Researcher: The site mixes exposed hydrocarbon and aromatic side chains with an aspartate, lysines and glycine-rich loops, so a binder has to cover greasy surface without stranding polar groups. The target is a retroviral-like aspartic protease family protein from Flammeovirgaceae, possibly one domain of it, and the design is a 79-residue minibinder.

Target sequence: MSAKKADFSLKSDTTSYNTKETKILNKTGMPIIEGTLNGKKAYFLLDTGSSLSLLNSLDAKKYGFRLWKQKSISISGIGGRGSKLWEVIHADIKIGNKNIKGMINALNISGIEQFLRKKTKYRISGIIGSDVMQYHGFVVDYTEGKCIIKK

Starting binder: EEEEGFSLTDKDFDFLFENFRSLIREAEERIKKEGLSPKDYRSVLRELAREFFKKHGLEGKVSPEEFEIFVRLFASFAQ

The two are predicted to dock like this:
Amino acid sequence: MSAKKADFSLKSDTTSYNTKETKILNKTGMPIIEGTLNGKKAYFLLDTGSSLSLLNSLDAKKYGFRLWKQKSISISGIGGRGSKLWEVIHADIKIGNKNIKGMINALNISGIEQFLRKKTKYRISGIIGSDVMQYHGFVVDYTEGKCIIKK
Amino acid sequence: EEEEGFSLTDKDFDFLFENFRSLIREAEERIKKEGLSPKDYRSVLRELAREFFKKHGLEGKVSPEEFEIFVRLFASFAQ
């Protein structure tokens, strides 16, 4: 294990209480992290290949966020397949002690959620993309198995 | 059973889960056989995944956004 920047030892006790970090939960593949969504435990896939962060639109009732306005134009130019992008309101997300802003879009990503549940034990409720990661300064440390949220 | 929507059935998931590693291996073999750079891996895997989804009737069951996320997920499990 490299760098123990206040992670442990006497001087680093604050790292075990450092709320701007969270553990990466899966051993292989794209990172999954834990947070809360409207006070309930929730899991998020970190995906730098996604320019737009997404909540799973089918989770609105379970977590108490609302699908507000359906956007009339698909973000990818999808023709006629029923892909419905929604604006989200009332989604209060925390990771560590950080309030996460920018999770304001939802799409049906149940296929991804179910595949990941079979491959891992985690039921994701959303995908955090580069928009949110850049805004909050996410740093994924694969060596230490953790995600740091700088802002 | 063949209801339209963006949902894969349990049978579809079992089939996909059983076969995605073959897509990974096939992409790796194409890279080697054609002398491609490792950085071409993602686009090769995308082509193979699209052909696989089309061949097995899965193309209409996922959104394009979900498809691209699947491709990234498959690539991440190549490690």
């Amino acid at each position: 294990m490299s760098a123990k920047k206040a992670d442990f030892s006497l001087k680093s006790d604050t790292t075990s209480y450092n709320t701007k970090e969270t553990k990466i939960l899966n051993k292989t593949g794209m990172p999954i992290i834990e947070g809360t969504l409207n006070g309930k435990k929730a899991y998020f896939l970190l995906d730098t290949g996604s320019s737009l962060s997404l909540l799973n639109s089918l989770d609105a009732k379970k977590y108490g966020f609302r699908l507000w306005k359906q956007k009339s134009i698909s973000i990818s130019g999808i023709g006629g397949r029923g892909s419905k992008l929604w604006e989200v309101i009332h989604a209060d997300i925390k990771i560590g002690n950080k309030n996460i802003k920018g999770m304001i879009n939802a799409l049906n990503i149940s296929g991804i959620e179910q595949f990941l549940r079979k491959k891992t034990k985690y039921r994701i409720s959303g995908i955090i993309g580069s928009d949110v990661m850049q805004y909050h300064g996410f740093v994924v440390d694969y060596t230490e198995g953790k995600c740091i949220i700088k802002k | 059973e063949e209801e339209e929507g963006f949902s894969l059935t349990d049978k579809d998931f079992d089939f996909l889960f059983e076969n995605f590693r073959s897509l990974i291996r096939e992409a790796e073999e194409r890279i080697k056989k054609e002398g491609l750079s490792p950085k071409d891996y993602r686009s090769v895997l995308r082509e193979l995944a699209r052909e696989f989804f089309k061949k097995h009737g899965l193309e209409g069951k996922v959104s394009p956004e979900e498809f691209e996320i699947f491709v990234r997920l498959f690539a991440s499990f190549a490690q």

Modeller: The structures and the effects on binding are all computed, with none tested by experiment. Each round mutates the parent sequence, meaning the best design so far.

Researcher: Does L73H exceed, match or fall short of the starting binder?

Modeller: It falls far short in predicted binding. The binder's Leu73, on helix 3, sits among the target's Met30, Leu45, Ile112 and Leu116. With histidine, the complex has no reliable placement, probably because a polar ring is costly to bury among those hydrophobic side chains. Leucine stays.

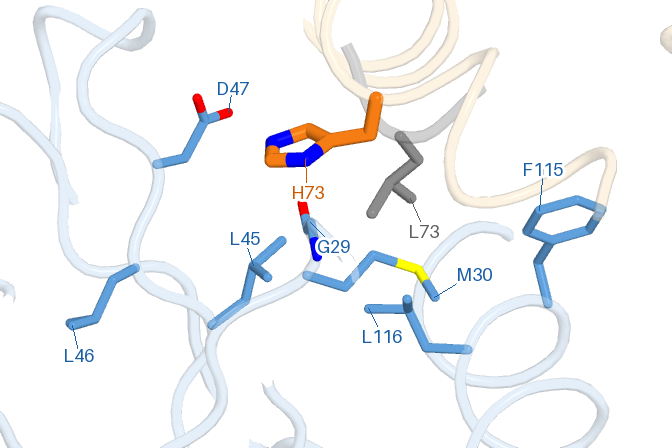
L73H near the target's Met30, Leu45 and Leu116, with the old side chain gray, the new one orange and target residues blue. Dashes in these pictures mark polar contacts in a single prediction; the text counts only contacts that most of the models share.

Researcher: Do E2D and S43D together help or hurt?

Modeller: They help, by prediction, and both enter the parent sequence. Neither position, in the opening loop and helix 2 respectively, keeps steady contact with the target before or after. Hydrogen bonds appear elsewhere, from the binder's Phe6 backbone to target Asn108 and from its Arg72 to the backbone of target Gly49. Any effect seems indirect, and neither mutation can be singled out.

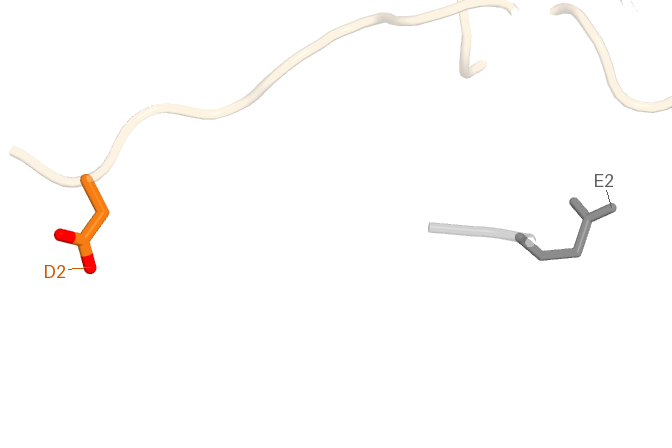
E2D, with the old binder laid onto the new pose and no target residue near enough to draw.

Researcher: Should R72E with F77M be avoided?

Modeller: Yes, predicted binding drops sharply. The binder's Arg72, on helix 3, forms a salt bridge with target Asp47 and hydrogen bonds to Ser50 and the Gly49 backbone. Its Phe77 rests against target Phe115, Leu116 and Lys119. The variant has no dependable pose and is dropped. Glutamate would plausibly repel that aspartate, though methionine may contribute too.

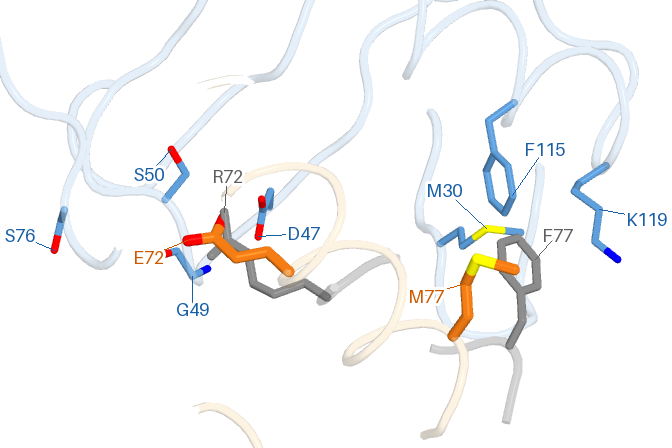
R72E and F77M near the target's Asp47, Ser50, Phe115 and Lys119.

Researcher: How does R72N with F77M look for binding?

Modeller: Poor; modelled binding deteriorates greatly, so the parent sequence stands. The binder's Asn72 hydrogen bonds to target Asp47 but loses the salt bridge and the links to Gly49 and Ser50. Its Met77 keeps target Phe115 and Lys119 but not Leu116. Only position 72 differs from the previous variant, and a pose now forms, suggesting that a neutral amide is less disruptive there than an acid.

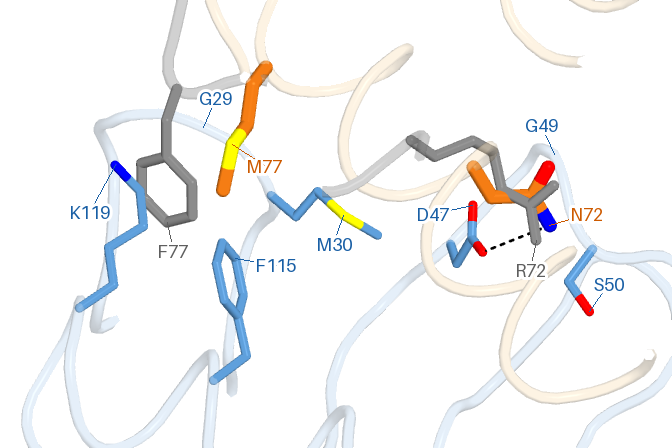
R72N and F77M near the target's Asp47, Gly49, Ser50 and Phe115.

Researcher: Summarise the binding consequence of F17Y with I69L.

Modeller: Reduced binding is predicted, and neither is kept. On binder helix 1, Phe17 touches target Phe115, Lys118 and Lys119, whereas tyrosine touches only the lysines. On helix 3, leucine keeps Ile69's contacts with target Ile112 and Ile127, but the binder's nearby Arg72 loses its hydrogen bonds to target Gly49 and Ser50. Either the added hydroxyl or the shifted branching could be responsible.

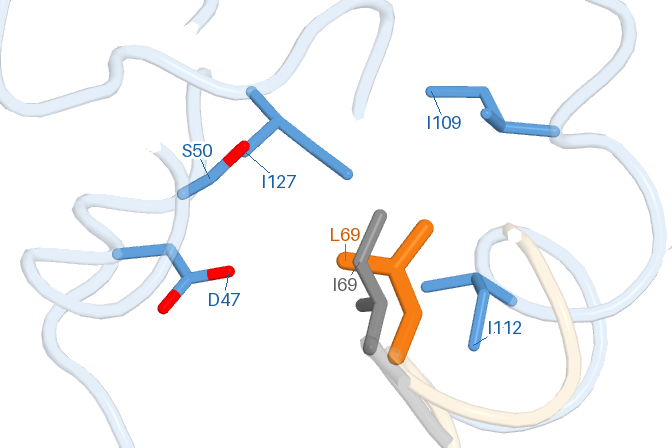
I69L near the target's Asp47, Ser50, Ile112 and Ile127.

Researcher: Does F6Q with R72S exceed, match or fall short of the parent sequence?

Modeller: It falls far short in the prediction and is discarded. The binder's Phe6, in the opening loop, makes a backbone hydrogen bond to target Asn108, which glutamine could in principle keep. Serine, however, has neither the charge nor the reach of Arg72 toward target Asp47. That is my likelier explanation, but the mutations come together and no convincing pose remains to inspect.

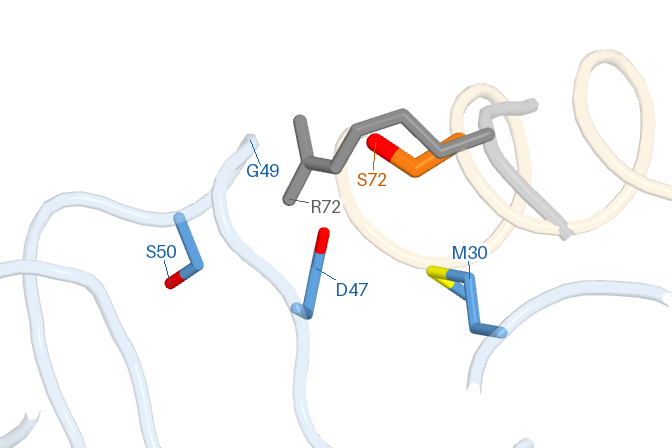
R72S near the target's Asp47, Gly49 and Ser50.

Researcher: Does F17L help or hurt?

Modeller: It helps predicted binding and is carried forward. The binder's Leu17 touches target Phe115, Lys118 and Lys119 just as phenylalanine does, so an aromatic ring appears unnecessary. A smaller hydrophobe may fit more comfortably, although the contacts alone do not explain the gain. The hydrogen bonds to target Asn108 and Gly49 disappear, so these seem dispensable.

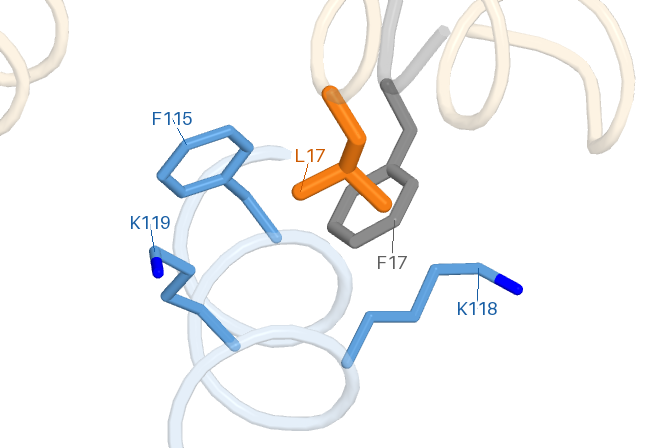
F17L beside the target's Phe115, Lys118 and Lys119.

Researcher: Should E3D with P64D be avoided?

Modeller: No, the pair boosts modelled binding and joins the parent sequence. The binder's Glu3 only grazes target Lys84, and Asp3 has no lasting contact. Near the start of helix 3, Pro64 lies against target Ser76, while Asp64 brushes Gly80 and Arg81. Replacing proline frees a backbone NH and may relax the helix entrance, but such faint contacts explain little, and either mutation could matter.

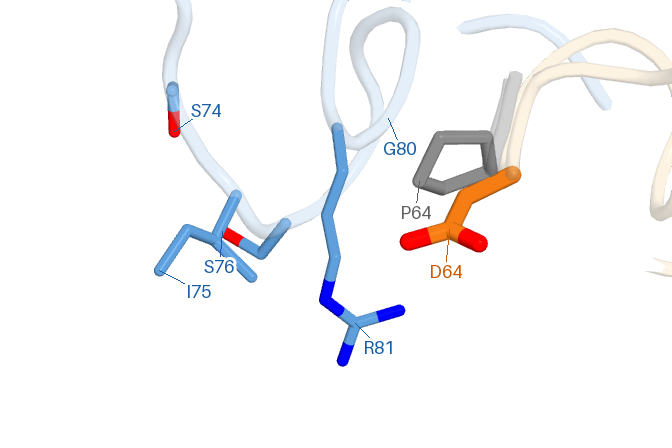
P64D near the target's Ser76, Gly80 and Arg81.

Researcher: How does S7Q with F13Q look?

Modeller: Promising: predicted binding improves, and both are kept. Binder position 7 makes no steady target contact either way. On helix 1, Phe13 lies against target Gly111, Gln114, Phe115 and Lys118. Glutamine keeps the last three and hydrogen bonds to the Gly111 backbone, which may suit this partly polar edge. The binder's Asp10 also gains a salt bridge to target Lys118, and its Leu73 reaches target Phe115. F13Q is the more direct explanation, but it is not isolated.

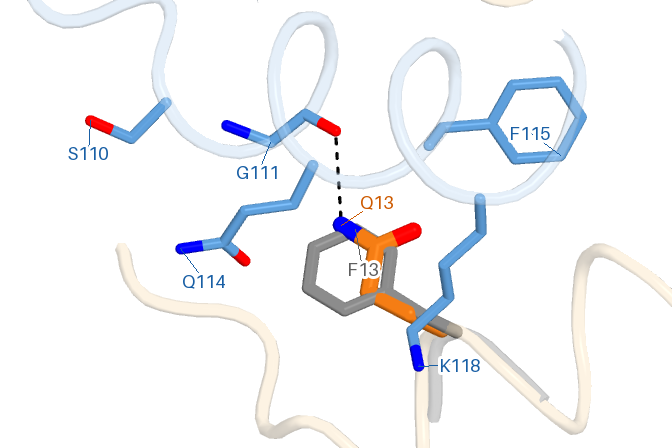
F13Q beside the target's Gly111, Gln114, Phe115 and Lys118.

Researcher: Summarise the binding consequence of E65S with F74Y.

Modeller: Greatly reduced binding is expected, so the parent sequence stays. The binder's Glu65, on helix 3, lies along target Ile75 and Leu107 and hydrogen bonds to the Ser83 backbone. Serine, probably too short, merely grazes Leu107. Tyrosine keeps Phe74's contact with target Phe115, but the binder's Leu16 loses that ring, and its Leu17 and Phe20 lose target Lys118 and Lys119 respectively. Either mutation may contribute.

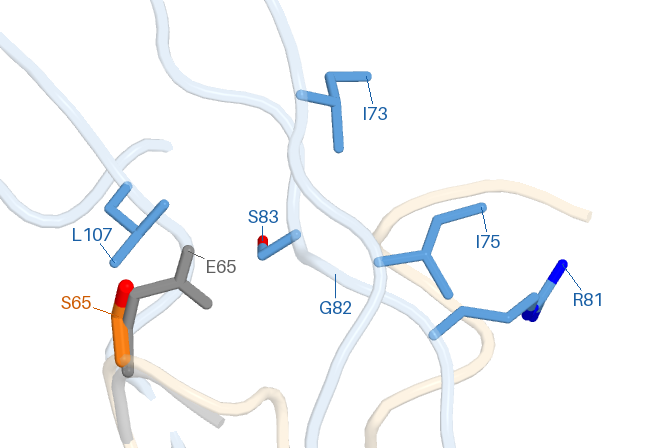
E65S near the target's Ile75, Ser83 and Leu107.

Researcher: Does D64S with E65I exceed, match or fall short of the parent sequence?

Modeller: It roughly matches it in predicted binding and is not adopted. In the current parent, the binder's Asp64 touches target Ile75, Gly80 and Arg81 and hydrogen bonds to the Arg81 backbone. Serine bonds to the backbone of target Ser76 instead. The binder's Ile65 gives up the bond to target Ser83 but still covers Ile75 and Leu107, suggesting that nonpolar contact matters more there than charge.

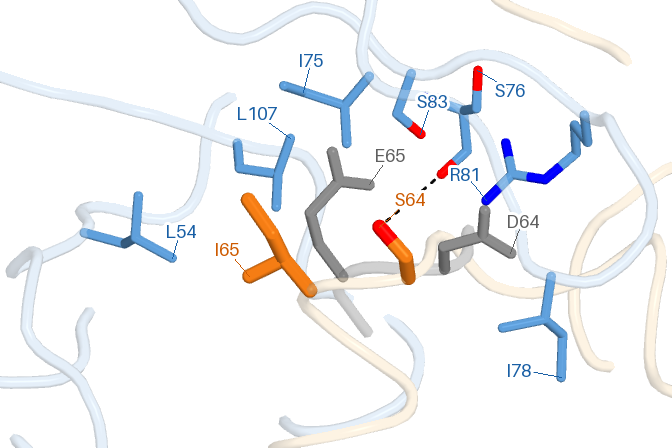
D64S and E65I near the target's Ile75, Ser76, Arg81 and Leu107.

Researcher: Do K54R and G60D help or hurt?

Modeller: Neither; modelled binding is about the same, and the parent sequence stands. Binder position 54, on helix 2, has no steady target contact as lysine or arginine. In the following loop, aspartate replaces a glycine that also lacks one, and only skims target Arg81. Both probably lie too far out to matter much.

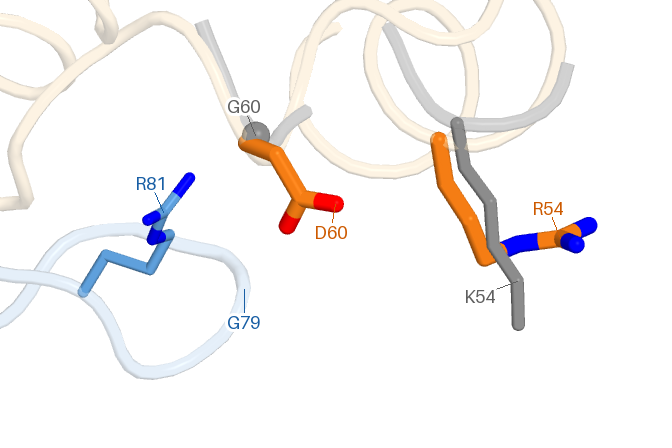
G60D and K54R, with the target's Gly79 and Arg81.

Researcher: Should D14W with I69Y be avoided?

Modeller: Yes, predicted binding drops steeply, leaving no trustworthy pose, and both are dropped. Tryptophan cannot make the salt bridge from the binder's Asp14, on helix 1, to target Lys118. Tyrosine puts a large ring and a hydroxyl where the binder's Ile69 fits against target Ile112 and Ile127. Lost charge pairing and crowding are both plausible causes.

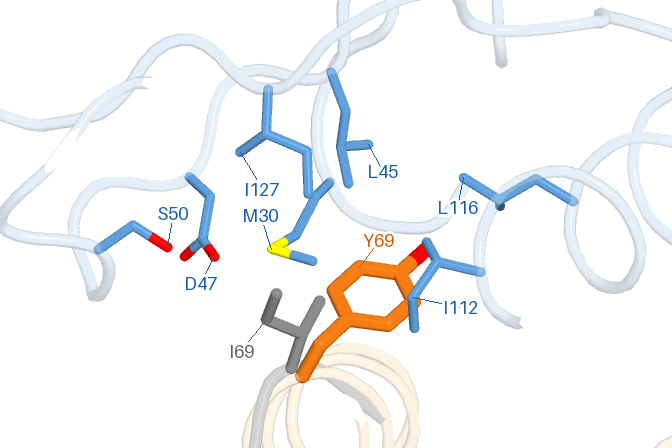
I69Y, laid onto the earlier design's pose, near the target's Asp47, Ile112 and Ile127.

Researcher: How does F70I with L73M look?

Modeller: Poor; computed binding deteriorates severely, and neither is kept. The binder's Phe70, on helix 3, spans target Gly111, Ile112 and Phe115, while isoleucine reaches only Ile112. Methionine keeps Leu73's contacts with target Ile112, Phe115 and Leu116 but loses Met30. The binder's Gln13 also loses its bond to target Gly111. Both replacements are hydrophobic, so shape seems to matter, though I cannot divide the blame.

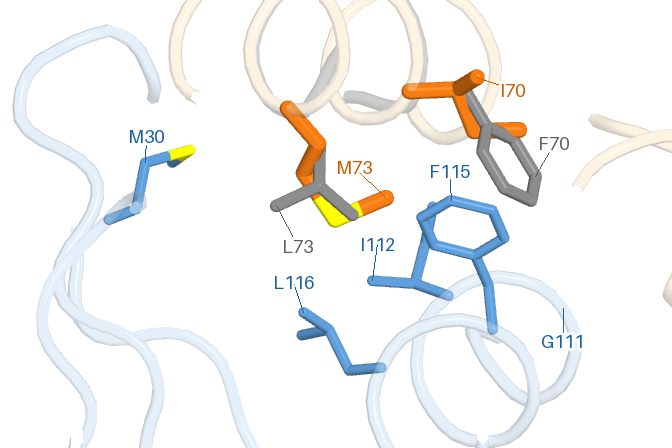
F70I and L73M near the target's Met30, Gly111, Ile112 and Phe115.

Researcher: Summarise the binding consequence of D64S alone.

Modeller: Essentially unaltered binding is predicted, so aspartate stays. The binder's Ser64 trades contacts with target Ile75, Gly80 and Arg81 for a touch on Gly77 and a hydrogen bond to the backbone of target Ser76. This loop apparently accepts either small polar partner, without needing a negative charge. It also suggests that E65I is close to neutral in the earlier pair.

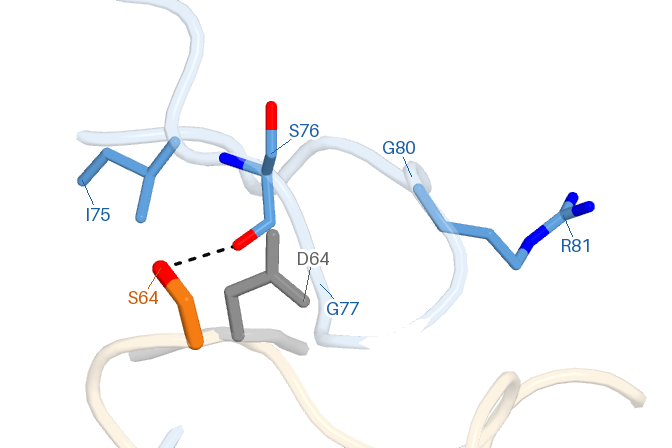
D64S near the target's Ser76, Gly77, Gly80 and Arg81.

Researcher: Does E65M with R72Y exceed, match or fall short of the parent sequence?

Modeller: It falls far short in predicted binding and is set aside. The binder's Met65 keeps target Ile75 and Leu107 but loses the Ser83 bond, much as isoleucine does. Its Tyr72 touches target Asp47 and hydrogen bonds to Thr48, but the salt bridge and the Ser50 bond vanish, and the binder shifts position. Since the isoleucine variant holds up, losing arginine is the likelier cause.

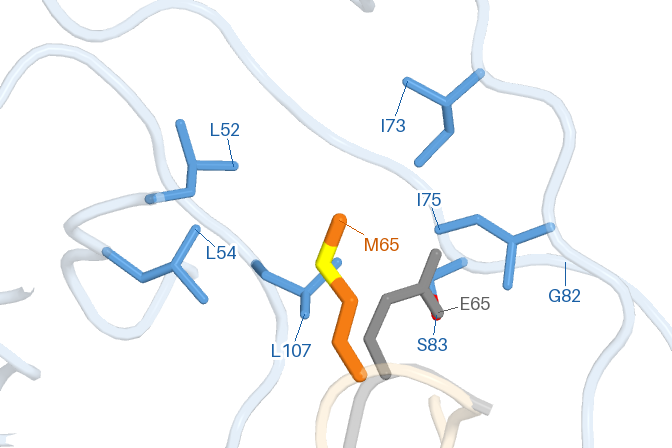
E65M near the target's Ile75, Ser83 and Leu107.

Researcher: Which design comes out best overall?

Modeller: The one carrying E2D, E3D, S7Q, F13Q, F17L, S43D and P64D. Its predicted binding is far better than the starting binder's, and its interface is modelled with confidence.

Final binder: EDDEGFQLTDKDQDFLLENFRSLIREAEERIKKEGLSPKDYRDVLRELAREFFKKHGLEGKVSDEEFEIFVRLFASFAQ

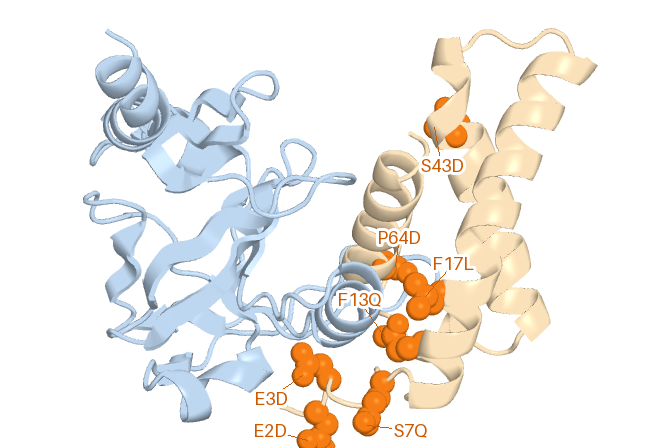
The whole final complex, with the target pale blue, the binder pale orange and side chains that differ from the start as orange spheres.

Researcher: What does this target want from a binder?

Modeller: The predictions favor a closely fitted hydrophobic face on binder helix 3, with Ile69, Phe70, Leu73 and Phe74 covering the target's Met30, Ile112, Phe115, Leu116 and Ile127, and binder Phe77 alongside. They favor arginine at binder position 72, facing target Asp47. Every variant lacking it fares far worse, though each has a second mutation.

On binder helix 1, they favor leucine at 17 against target Phe115, glutamine at 13 toward the target's Gly111 backbone, and aspartates at 10 and 14 beside target Lys118. There is more freedom at binder position 64, where aspartate or serine serves, and at 65, where glutamate or isoleucine covers target Ile75 and Leu107.

The clearest thing to avoid is histidine at binder position 73. On the weaker evidence of paired mutations, the predictions also discourage removing the positive charge at 72, adding bulk at 69, and shrinking the side chains at 65 or 70 until they lose their hydrophobic partners.